Problems on a minibinder for a nuclear transport factor 2 family protein

The target is a nuclear transport factor 2 family protein from Bacteria.

Target sequence: MISRKAGDRFAREWEASWNSHDIDRIIGHYAEDVVLVSPIAGELLGDPEVRGIEPVRQYFTKGLQAYPDLRFEVLDVLCGVDSIVLHYVNQNGTRASEFMQLDPEGKVVRMVAHYSDTERGV

Starting binder, the first template: MRERIRIFETEKPDGTKLVLPLRELPNGRVRLAFFRKTGGRLELIHESTQPESFLNLVRAFYGDNAVEVDADLTPEERRLIDEALFR

The predicted pose of the binder on its target:
């Protein structure tokens, strides 16, 4: 089971990496074989899955391009056996929750995004 | 009934062509339709209405210059796009 302290540490660094807009820092949290599952990817690209670290890097890079003022605030961290859920809010007040399965090194191997309003963009 | 429609197009690494026509609505929301182009034919996958900011995502992923993607759209293709966007 992931400890509260370990979950909080992950969430703090994840938040800081995204708010820095530094793609290399962001992607450092993710495994080489990561799979991202997002309703936004499905709506935008016709496939809700983005597979592999380089496609995910490109996906995140374009997200930062689309929203140069993107900023997250983590509101809660829920810890599971080998996963966490981050609950956070963005600069526009849109809430999101992300299930994140972690490998033994603490890297995200699977991430499933959930949004409070499915008709809102990020 | 032909309002300004912008058609975005991109190609996935596997060669799949994606076609995303959209129109801006009053108050800035956008109506969009997602098509896959296979063998020269458009297949509608889904349609939705999204907030204005979704256009920023479309531009980032499909390209900044949204013009009529192809003046060679057949009357059938134009009809399919119109039905999806004005439904």
């Amino acid at each position: 089971m992931i400890s509260r302290k370990a979950g909080d540490r992950f969430a703090r660094e994840w938040e800081a990496s995204w708010n820095s807009h530094d793609i290399d820092r962001i992607i450092g949290h993710y495994a080489e074989d990561v799979v991202l599952v997002s309703p936004i990817a499905g709506e935008l690209l016709g496939d809700p899955e983005v597979r592999g670290i380089e496609p995910v890097r490109q996906y995140f890079t374009k997200g930062l391009q689309a929203y140069p003022d993107l900023r997250f605030e983590v509101l809660d961290v829920l810890c599971g056996v080998d996963s966490i859920v981050l609950h956070y809010v963005n600069q526009n007040g849109t809430r999101a929750s992300e299930f994140m399965q972690l490998d033994p090194e603490g890297k995200v191997v699977r991430m499933v995004a959930h949004y409070s309003d499915t008709e809102r963009g990020v | 009934m032909r309002e300004r429609i912008r058609i975005f197009e991109t190609e996935k690494p596997d060669g799949t062509k994606l076609v995303l026509p959209l129109r801006e609505l009053p108050n800035g929301r956008v109506r969009l339709a997602f098509f896959r182009k296979t063998g020269g034919r458009l297949e509608l996958i889904h349609e939705s209405t999204q907030p204005e900011s979704f256009l920023n995502l479309v531009r980032a992923f499909y390209g900044d210059n949204a013009v009529e993607v192809d003046a060679d759209l057949t009357p059938e293709e134009r009809r399919l796009i119109d039905e999806a966007l004005f439904r």

Every structure and every outcome below is computed; nothing here has been measured.

We are deciding which designs to keep. Should the T49V variant of the binder bind the target worse than the template, which for now is the starting design?

Prediction: No, it should bind about as well as the template. T49 sits on the binder's strand 4 and has no lasting contact with the target, and V49 has none either. The mutation trades a small polar side chain for a similarly sized greasy one, and with nothing from the target beside it, the swap probably has little to act on. Elsewhere, the binder's N56 now also packs against the target's Y67, with no visible benefit to the ranking. The template stays as it is.

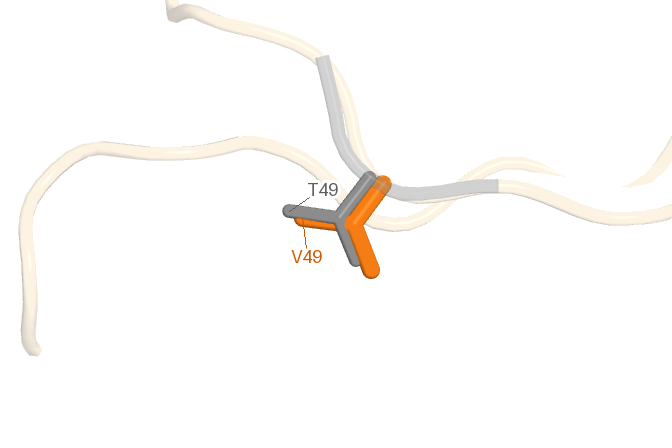
Close-up of T49V, with the old side chain in gray and the new one in orange; no target residue is close enough to be drawn. Each close-up shows one of several predicted models, with close polar atoms joined by dashes; only those that persist from model to model count as bonds in the text.

True or false: the H46Q variant binds the target less tightly than the template does.

Prediction: False; binding is roughly equal. H46 is on strand 4, where its side chain hydrogen-bonds to the target's E43, both to the backbone and to the side chain, and also packs on that residue. Q46 keeps only packing, against the target's G42 and E43. Nearby, the binder's S48 gives up its hydrogen bond to E43 and packs on it instead, while F54 moves its packing from E43 to I40. Losing that many hydrogen bonds might be expected to hurt, and the contacts don't explain why it doesn't. The template is unchanged.

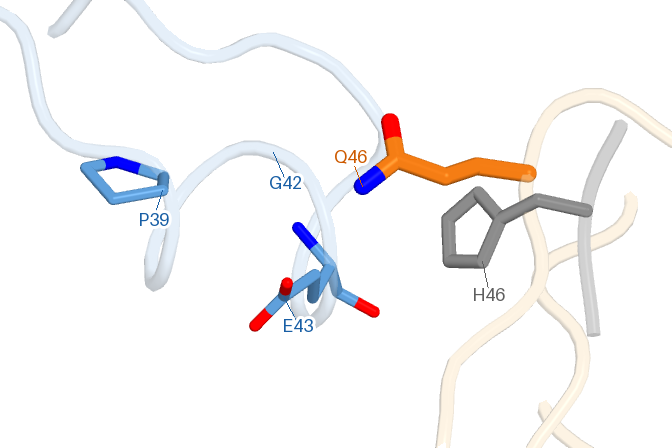
Close-up of H46Q, with the target's P39, G42 and E43 drawn.

Could L32I + N56D cost the binder some of its grip on the target?

Prediction: No, the grip tightens. L32 is on strand 3 and only brushes the target's E43, and I32 does the same. N56 is on helix 1, packed against the target's A66; D56 packs on A66 and also on Y67. The binder's S53, one turn earlier on the same helix, now packs on Y67 as well. The extra contact around Y67 may account for part of the gain, but the two mutations arrive together, so neither can be given the credit. Both are carried forward, and the template now holds I32 and D56.

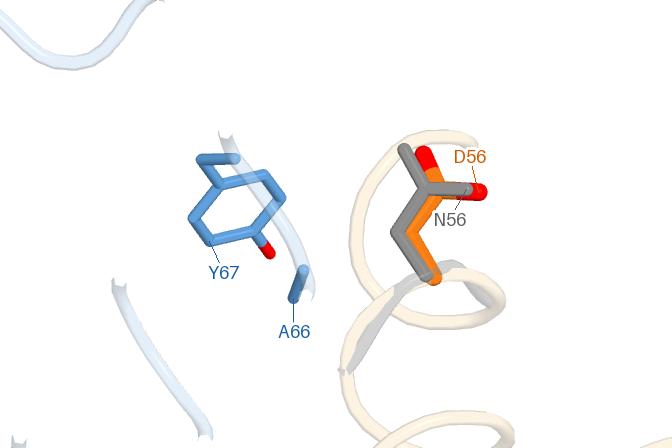
Close-up of N56D, with the target's A66 and Y67 drawn.

Should the L18N + Y62L variant bind the target worse than this new template?

Prediction: Yes, far worse. L18, on strand 2, packs on the target's L45, and N18 has no steady contact in its place. Y62, near the end of helix 1, uses its side chain to hydrogen-bond to the backbone of the target's L44 and packs on that same residue; L62 does neither. H46 also loses both its hydrogen bonds to E43, and S53 its packing on Y67. A few new contacts appear, from the binder's I45, H46 and F54 to the target's G46, G42 and I40, but they don't make up the loss. A likely reason is that a polar side chain replaces a greasy one beside a leucine, while a leucine replaces a side chain that was hydrogen-bonding. The variant can't say which mutation costs more. The template stays.

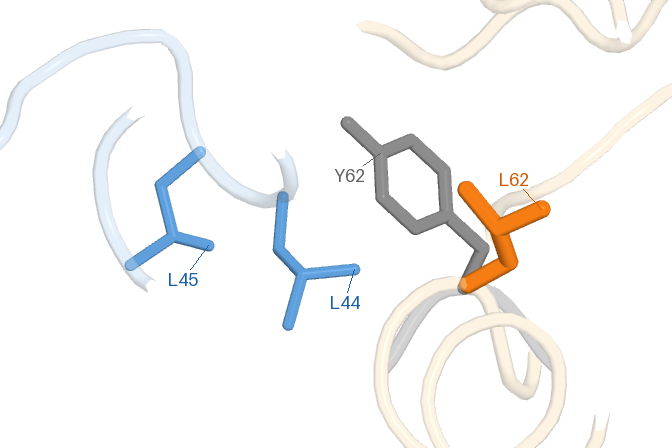
Close-up of Y62L, with the target's L44 and L45 drawn.

True or false: the H46M + A60E variant binds the target less tightly than the template does.

Prediction: True, it binds less tightly. On strand 4, H46 loses its hydrogen bonds to the target's E43, and M46 merely packs on G42 and E43. On helix 1, the small A60 packs on the target's A66 while its backbone hydrogen-bonds to K62. E60 reaches more of the target, packing on K62, Q65 and A66, but the backbone hydrogen bond is gone. The binder's L18 and F34 also lose packing, on L45 and L44 in turn, and S48 loses its hydrogen bond to E43. Perhaps the larger, charged side chain at 60 crowds a close approach, though M46 could share the blame, and the pair leaves that open. The template is kept.

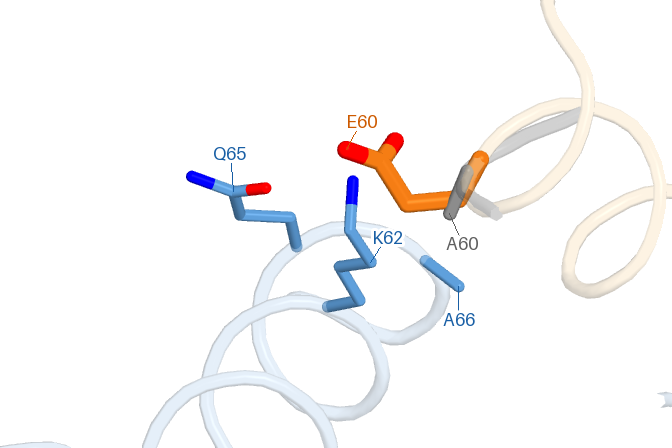
Close-up of A60E, with the target's K62, Q65 and A66 drawn.

Could N27K + F61Y cost the binder some of its grip on the target?

Prediction: Yes, the grip loosens. N27 lies in a loop away from the target, and K27 makes no steady contact there either. F61, on helix 1, is buried among the target's L44, L45, Y59 and K62, and Y61 packs on all four just as before. The visible losses are on the strands, where L18 stops packing on the target's L45 and F34 stops packing on L45 and G46. Tyrosine is phenylalanine with an added polar hydroxyl, which may suit this mostly greasy spot less well. That is an inference, since N27K comes along with it. The template doesn't change.

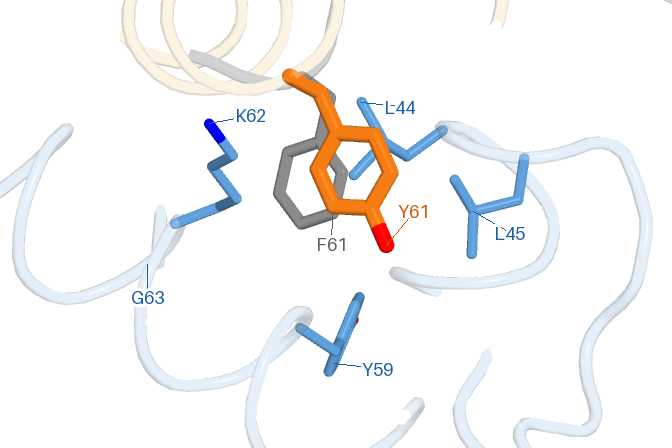
Close-up of F61Y, with the target's L44, L45, Y59, K62 and G63 drawn.

Should the L18F + N27L variant bind the target worse than the template?

Prediction: Yes, worse than the template. L18 on strand 2 packs on the target's L45, and F18, although greasy too, has no steady contact with it. Position 27, in its loop, touches nothing before or after. S53 on helix 1 also loses its packing on the target's Y67. The larger, aromatic ring probably doesn't fit where the leucine did, so being greasy is not enough at position 18. N27L can't be ruled out as a contributor, even without a contact of its own. The template remains.

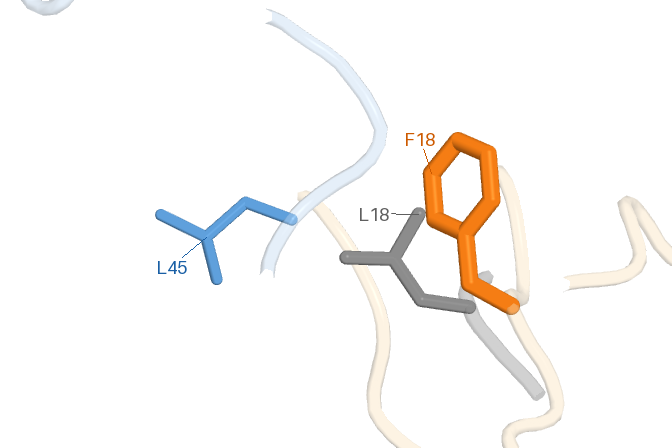
Close-up of L18F, with the target's L45 drawn.

True or false: the F54M + Y62W variant binds the target less tightly than the template does.

Prediction: True, and by a wide margin. Both positions are on helix 1. F54 packs on the target's E43 and L44, while Y62 hydrogen-bonds to the backbone of L44 and packs on its side chain. For this variant the model finds no placement on the target that it can trust, so there are no new contacts to read. What can be said is that two aromatic residues that both touch L44 are replaced at once, one by a flexible chain and the other by a bulkier ring. Which of them matters more is not shown. The template stands.

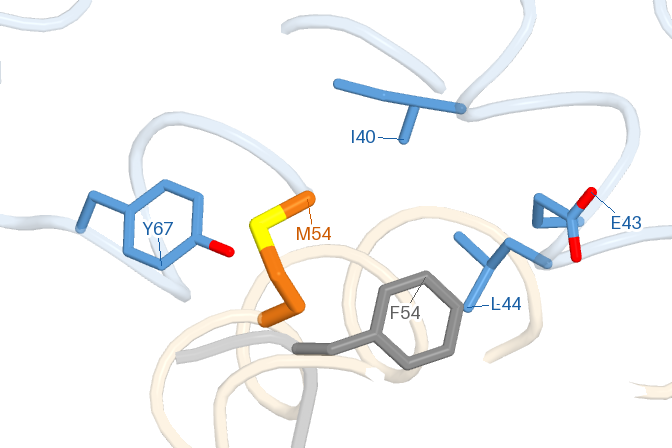
Close-up of F54M, with the variant laid onto the earlier design's pose and the target's I40, E43, L44 and Y67 drawn.

Could D56R cost the binder some of its grip on the target?

Prediction: No, the grip stays about as it was. D56, on helix 1, packs on the target's A66 and Y67; R56 keeps Y67 and lets A66 go. The mutation turns a negative charge into a positive one, and the ranking hardly responds. That suggests the charge at this position matters little, and it is a reason not to credit the earlier gain to the acid at 56. The template keeps D56.

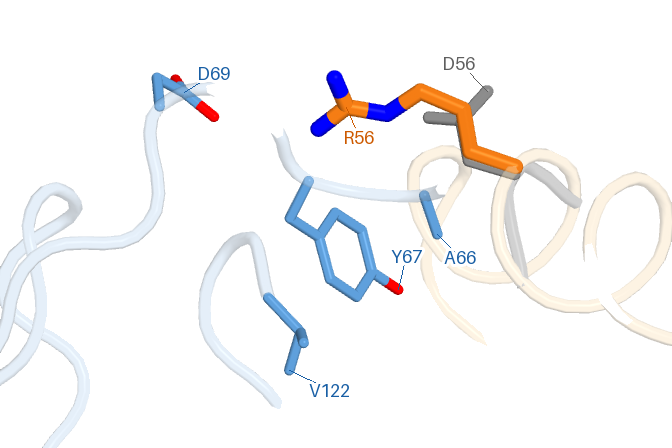
Close-up of D56R, with the target's A66, Y67, D69 and V122 drawn.

Should the F34L variant bind the target worse than the template?

Prediction: No, it should bind better. F34, on strand 3, packs across the target's L44, L45 and G46, and L34 packs on L45 alone. In exchange, the binder's K12, on strand 1, gains a hydrogen bond from its side chain to the backbone of the target's L45. The smaller side chain may leave room for that lysine to reach in, which would explain how less packing can come with a better ranking. This is a single mutation, so the gain belongs to it. It is carried forward, and the template now holds I32, L34 and D56.

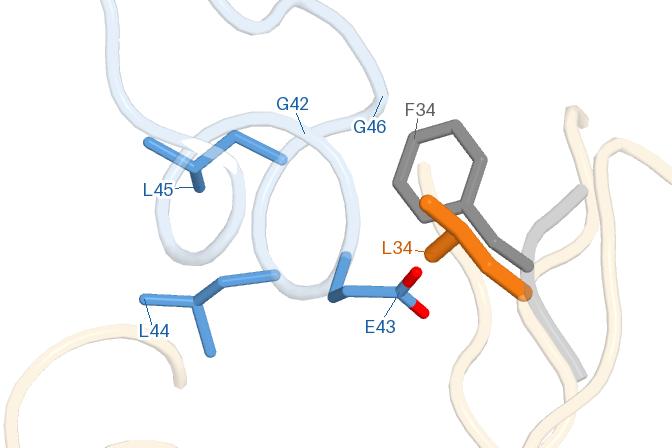
Close-up of F34L, with the target's G42, E43, L44, L45 and G46 drawn.

True or false: the P51A + Y62H variant binds the target less tightly than the template does.

Prediction: True, it binds far less tightly. P51 is in the loop just before helix 1 and has no steady contact with the target, and neither does A51. At position 62, the histidine still hydrogen-bonds to the backbone of the target's L44 but no longer packs on that residue. F54 also loses its packing on E43. Histidine is smaller and more polar than tyrosine, so it is probably a poorer partner for a leucine, and the hydrogen bond alone doesn't seem to be enough. P51A may contribute too. The template is unchanged.

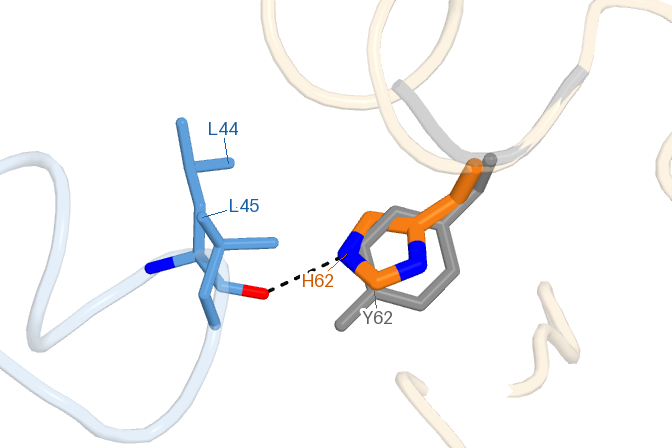
Close-up of Y62H, with the target's L44 and L45 drawn.

Could L20M cost the binder some of its grip on the target?

Prediction: No, the grip stays as before. L20, on strand 2, only grazes the target's L44, whereas M20 packs on it properly. At the same time Y62 stops packing on that same leucine. One greasy contact with L44 seems to be exchanged for another, which would fit an even result. The template keeps L20.

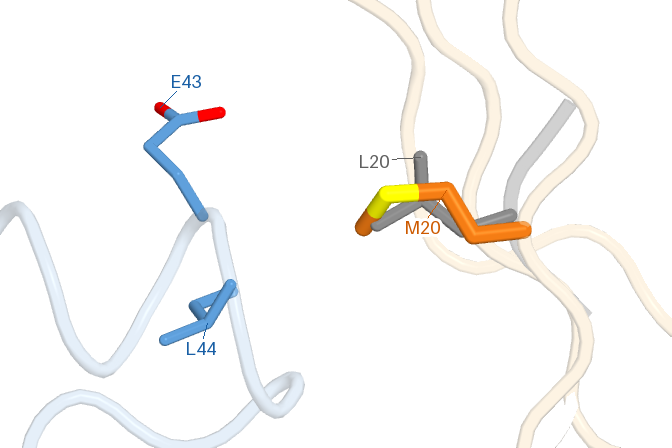
Close-up of L20M, with the target's E43 and L44 drawn.

Should the Y62M variant bind the target worse than the template?

Prediction: Yes, far worse. Y62 hydrogen-bonds to the backbone of the target's L44 and packs on its side chain. M62 cannot make that hydrogen bond with its side chain, and it only skims L44. On strand 3, L34 also loses its packing on L45. Here position 62 changes alone, so the loss can be put down to it. Methionine is greasy and of fair size, so what is missing is probably the tyrosine's combination of a ring and a polar hydroxyl. The template stays.

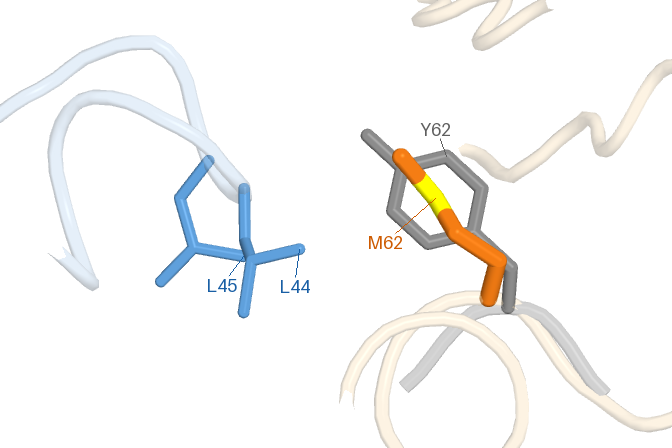
Close-up of Y62M, with the target's L44 and L45 drawn.

True or false: the L34Y + P51A variant binds the target less tightly than the template does.

Prediction: True, much less tightly. On strand 3, L34 packs on the target's L45. Y34 looks richer on paper, with a side-chain hydrogen bond to the backbone of L45 and packing on L45 and G46. Yet K12 loses its own hydrogen bond to that backbone, and L18 loses its packing on L45. A51, in the loop, does no more than graze the target's E119. The large ring at 34 may displace its neighbors around L45, in keeping with the gain seen when a phenylalanine there became a leucine. P51A is present as well, so the share of each is uncertain. The template holds.

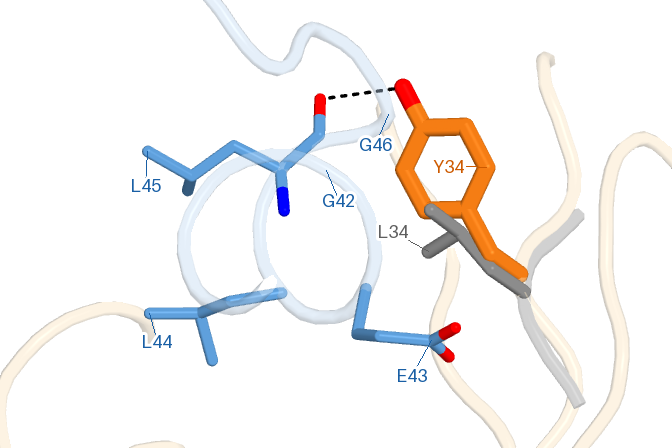
Close-up of L34Y, with the target's G42, E43, L44, L45 and G46 drawn.

Could S53N cost the binder some of its grip on the target?

Prediction: No, the grip is much the same. S53, at the start of helix 1, hydrogen-bonds to the target's Y67 through its backbone and also packs on it. N53 does both. Because the hydrogen bond comes from the backbone, a change of side chain need not disturb it. The binder's R29 picks up a salt bridge with the target's E119, but the ranking shows no gain from it. The template keeps S53.

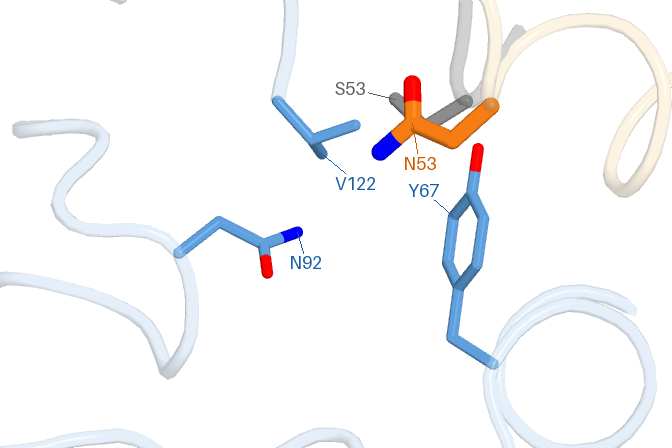
Close-up of S53N, with the target's Y67, N92 and V122 drawn.

Should the R29E variant bind the target worse than the template?

Prediction: No, about the same as the template. R29 is on strand 3 and has no steady contact with the target in the template, and E29 has none either. Reversing the charge might be expected to matter near the target's acidic E119, but this side chain is probably too loosely engaged for its charge to count. The template is left alone.

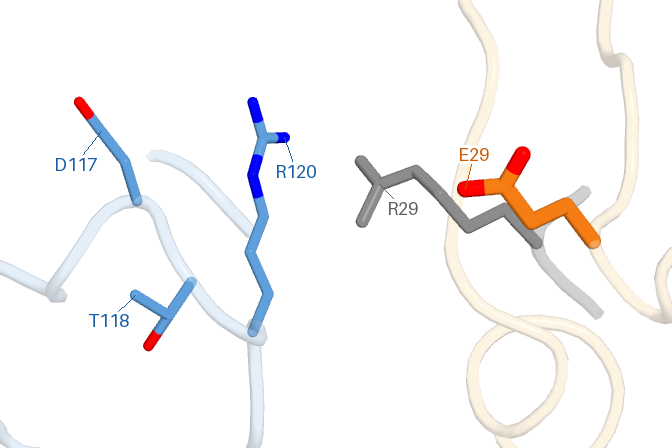
Close-up of R29E, with the target's D117, T118 and R120 drawn.

True or false: the L20M + L22V variant binds the target less tightly than the template does.

Prediction: False; binding is roughly equal. Both positions are on strand 2. M20 packs on the target's L44, where L20 only grazes it, while position 22 is clear of the target with either side chain. S53 loses its packing on Y67. The added contact and the lost one may roughly cancel, and V22, still greasy, has no target residue to affect directly. The template remains.

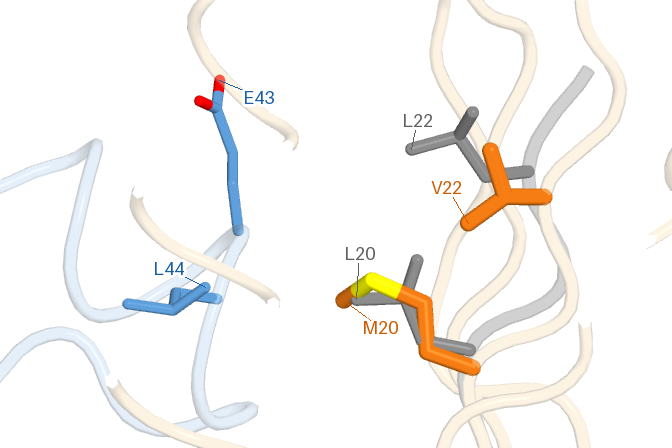
Close-up of L20M and L22V, with the target's E43 and L44 drawn.

Could R29Y cost the binder some of its grip on the target?

Prediction: No, the grip holds steady. R29 has no steady contact, and Y29 just brushes the target's E119. S53, over on helix 1, stops packing on Y67. A basic, an acidic and an aromatic side chain at 29 all rank about alike, which suggests that this position lies at the edge of what matters. The template doesn't change.

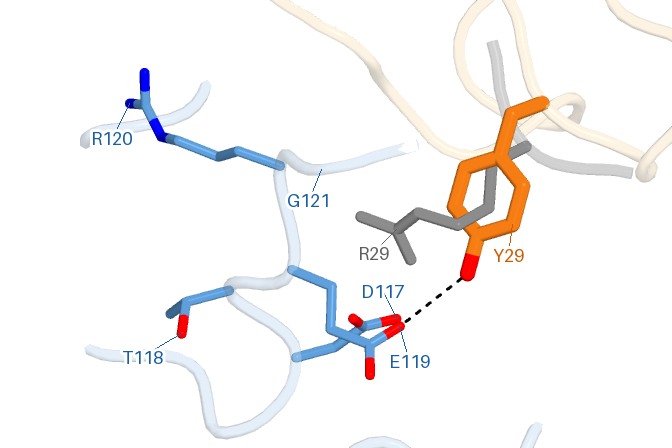
Close-up of R29Y, with the target's D117, T118, E119, R120 and G121 drawn.

Should the E3P + S53N variant bind the target worse than the template?

Prediction: No, about the same as the template. E3 is in a loop near the start of the chain, away from the target, and P3 touches nothing either. N53 again keeps the backbone hydrogen bond to the target's Y67 and the packing on it. With one position out of reach and the other's contacts preserved, an even result is unsurprising. Neither mutation is taken up.

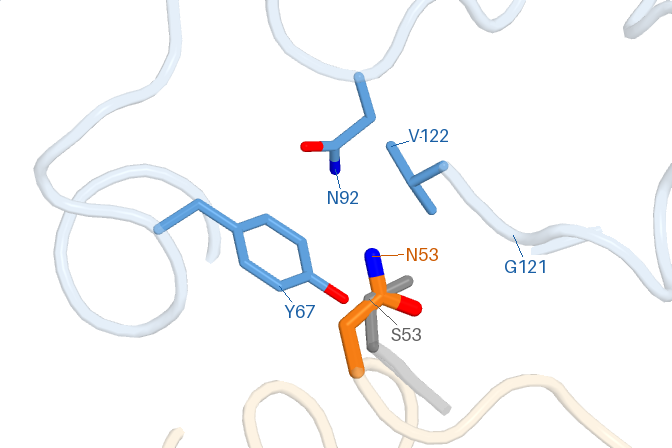
Close-up of S53N, with the target's Y67, N92, G121 and V122 drawn.

The best design is therefore the template carrying L32I, N56D and F34L, and it is predicted to bind far better than the starting design. Final binder: MRERIRIFETEKPDGTKLVLPLRELPNGRVRIALFRKTGGRLELIHESTQPESFLDLVRAFYGDNAVEVDADLTPEERRLIDEALFR

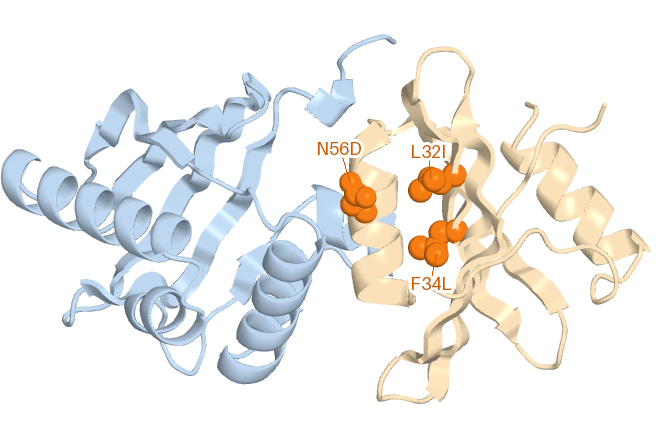
The whole final complex, with the target in pale blue, the binder in pale orange and the side chains that differ from the start as orange spheres.

What does this target want from a binder? The predictions favor a greasy surface with a few well-placed polar groups, gathered around the target's L44 and L45. Position 62 is the most demanding: it favors tyrosine, which both packs on L44 and hydrogen-bonds to its backbone. Methionine alone is far worse there, and leucine, tryptophan and histidine all appear in much weaker variants, though each with a second mutation. Position 34 favors a leucine, which touches L45 while K12 hydrogen-bonds to that residue's backbone; phenylalanine ranks lower, and tyrosine sits in a far weaker pair. Position 18 also seems to want leucine, since asparagine and phenylalanine both lose L45, again in paired variants.

On helix 1, the predictions favor keeping phenylalanine at 61 and 54 and a small alanine at 60, although the evidence against tyrosine, methionine and glutamate comes only from pairs. L57 packs on L44 and Y67 and is untested. Near the target's E43, H46 and Q50 supply hydrogen bonds; glutamine also serves at 46, while methionine there is in doubt because it came with A60E.

Other positions are forgiving. Position 53 accepts serine or asparagine, as its hydrogen bond to Y67 comes from the backbone, and position 56 accepts aspartate or arginine. Changes at 20, 29 and 49 alter little, so they offer freedom more than gain. What to avoid, on these predictions, is replacing Y62, putting a large ring at 34 or 18, and judging a mutation by its own new contacts without checking what its neighbors lose.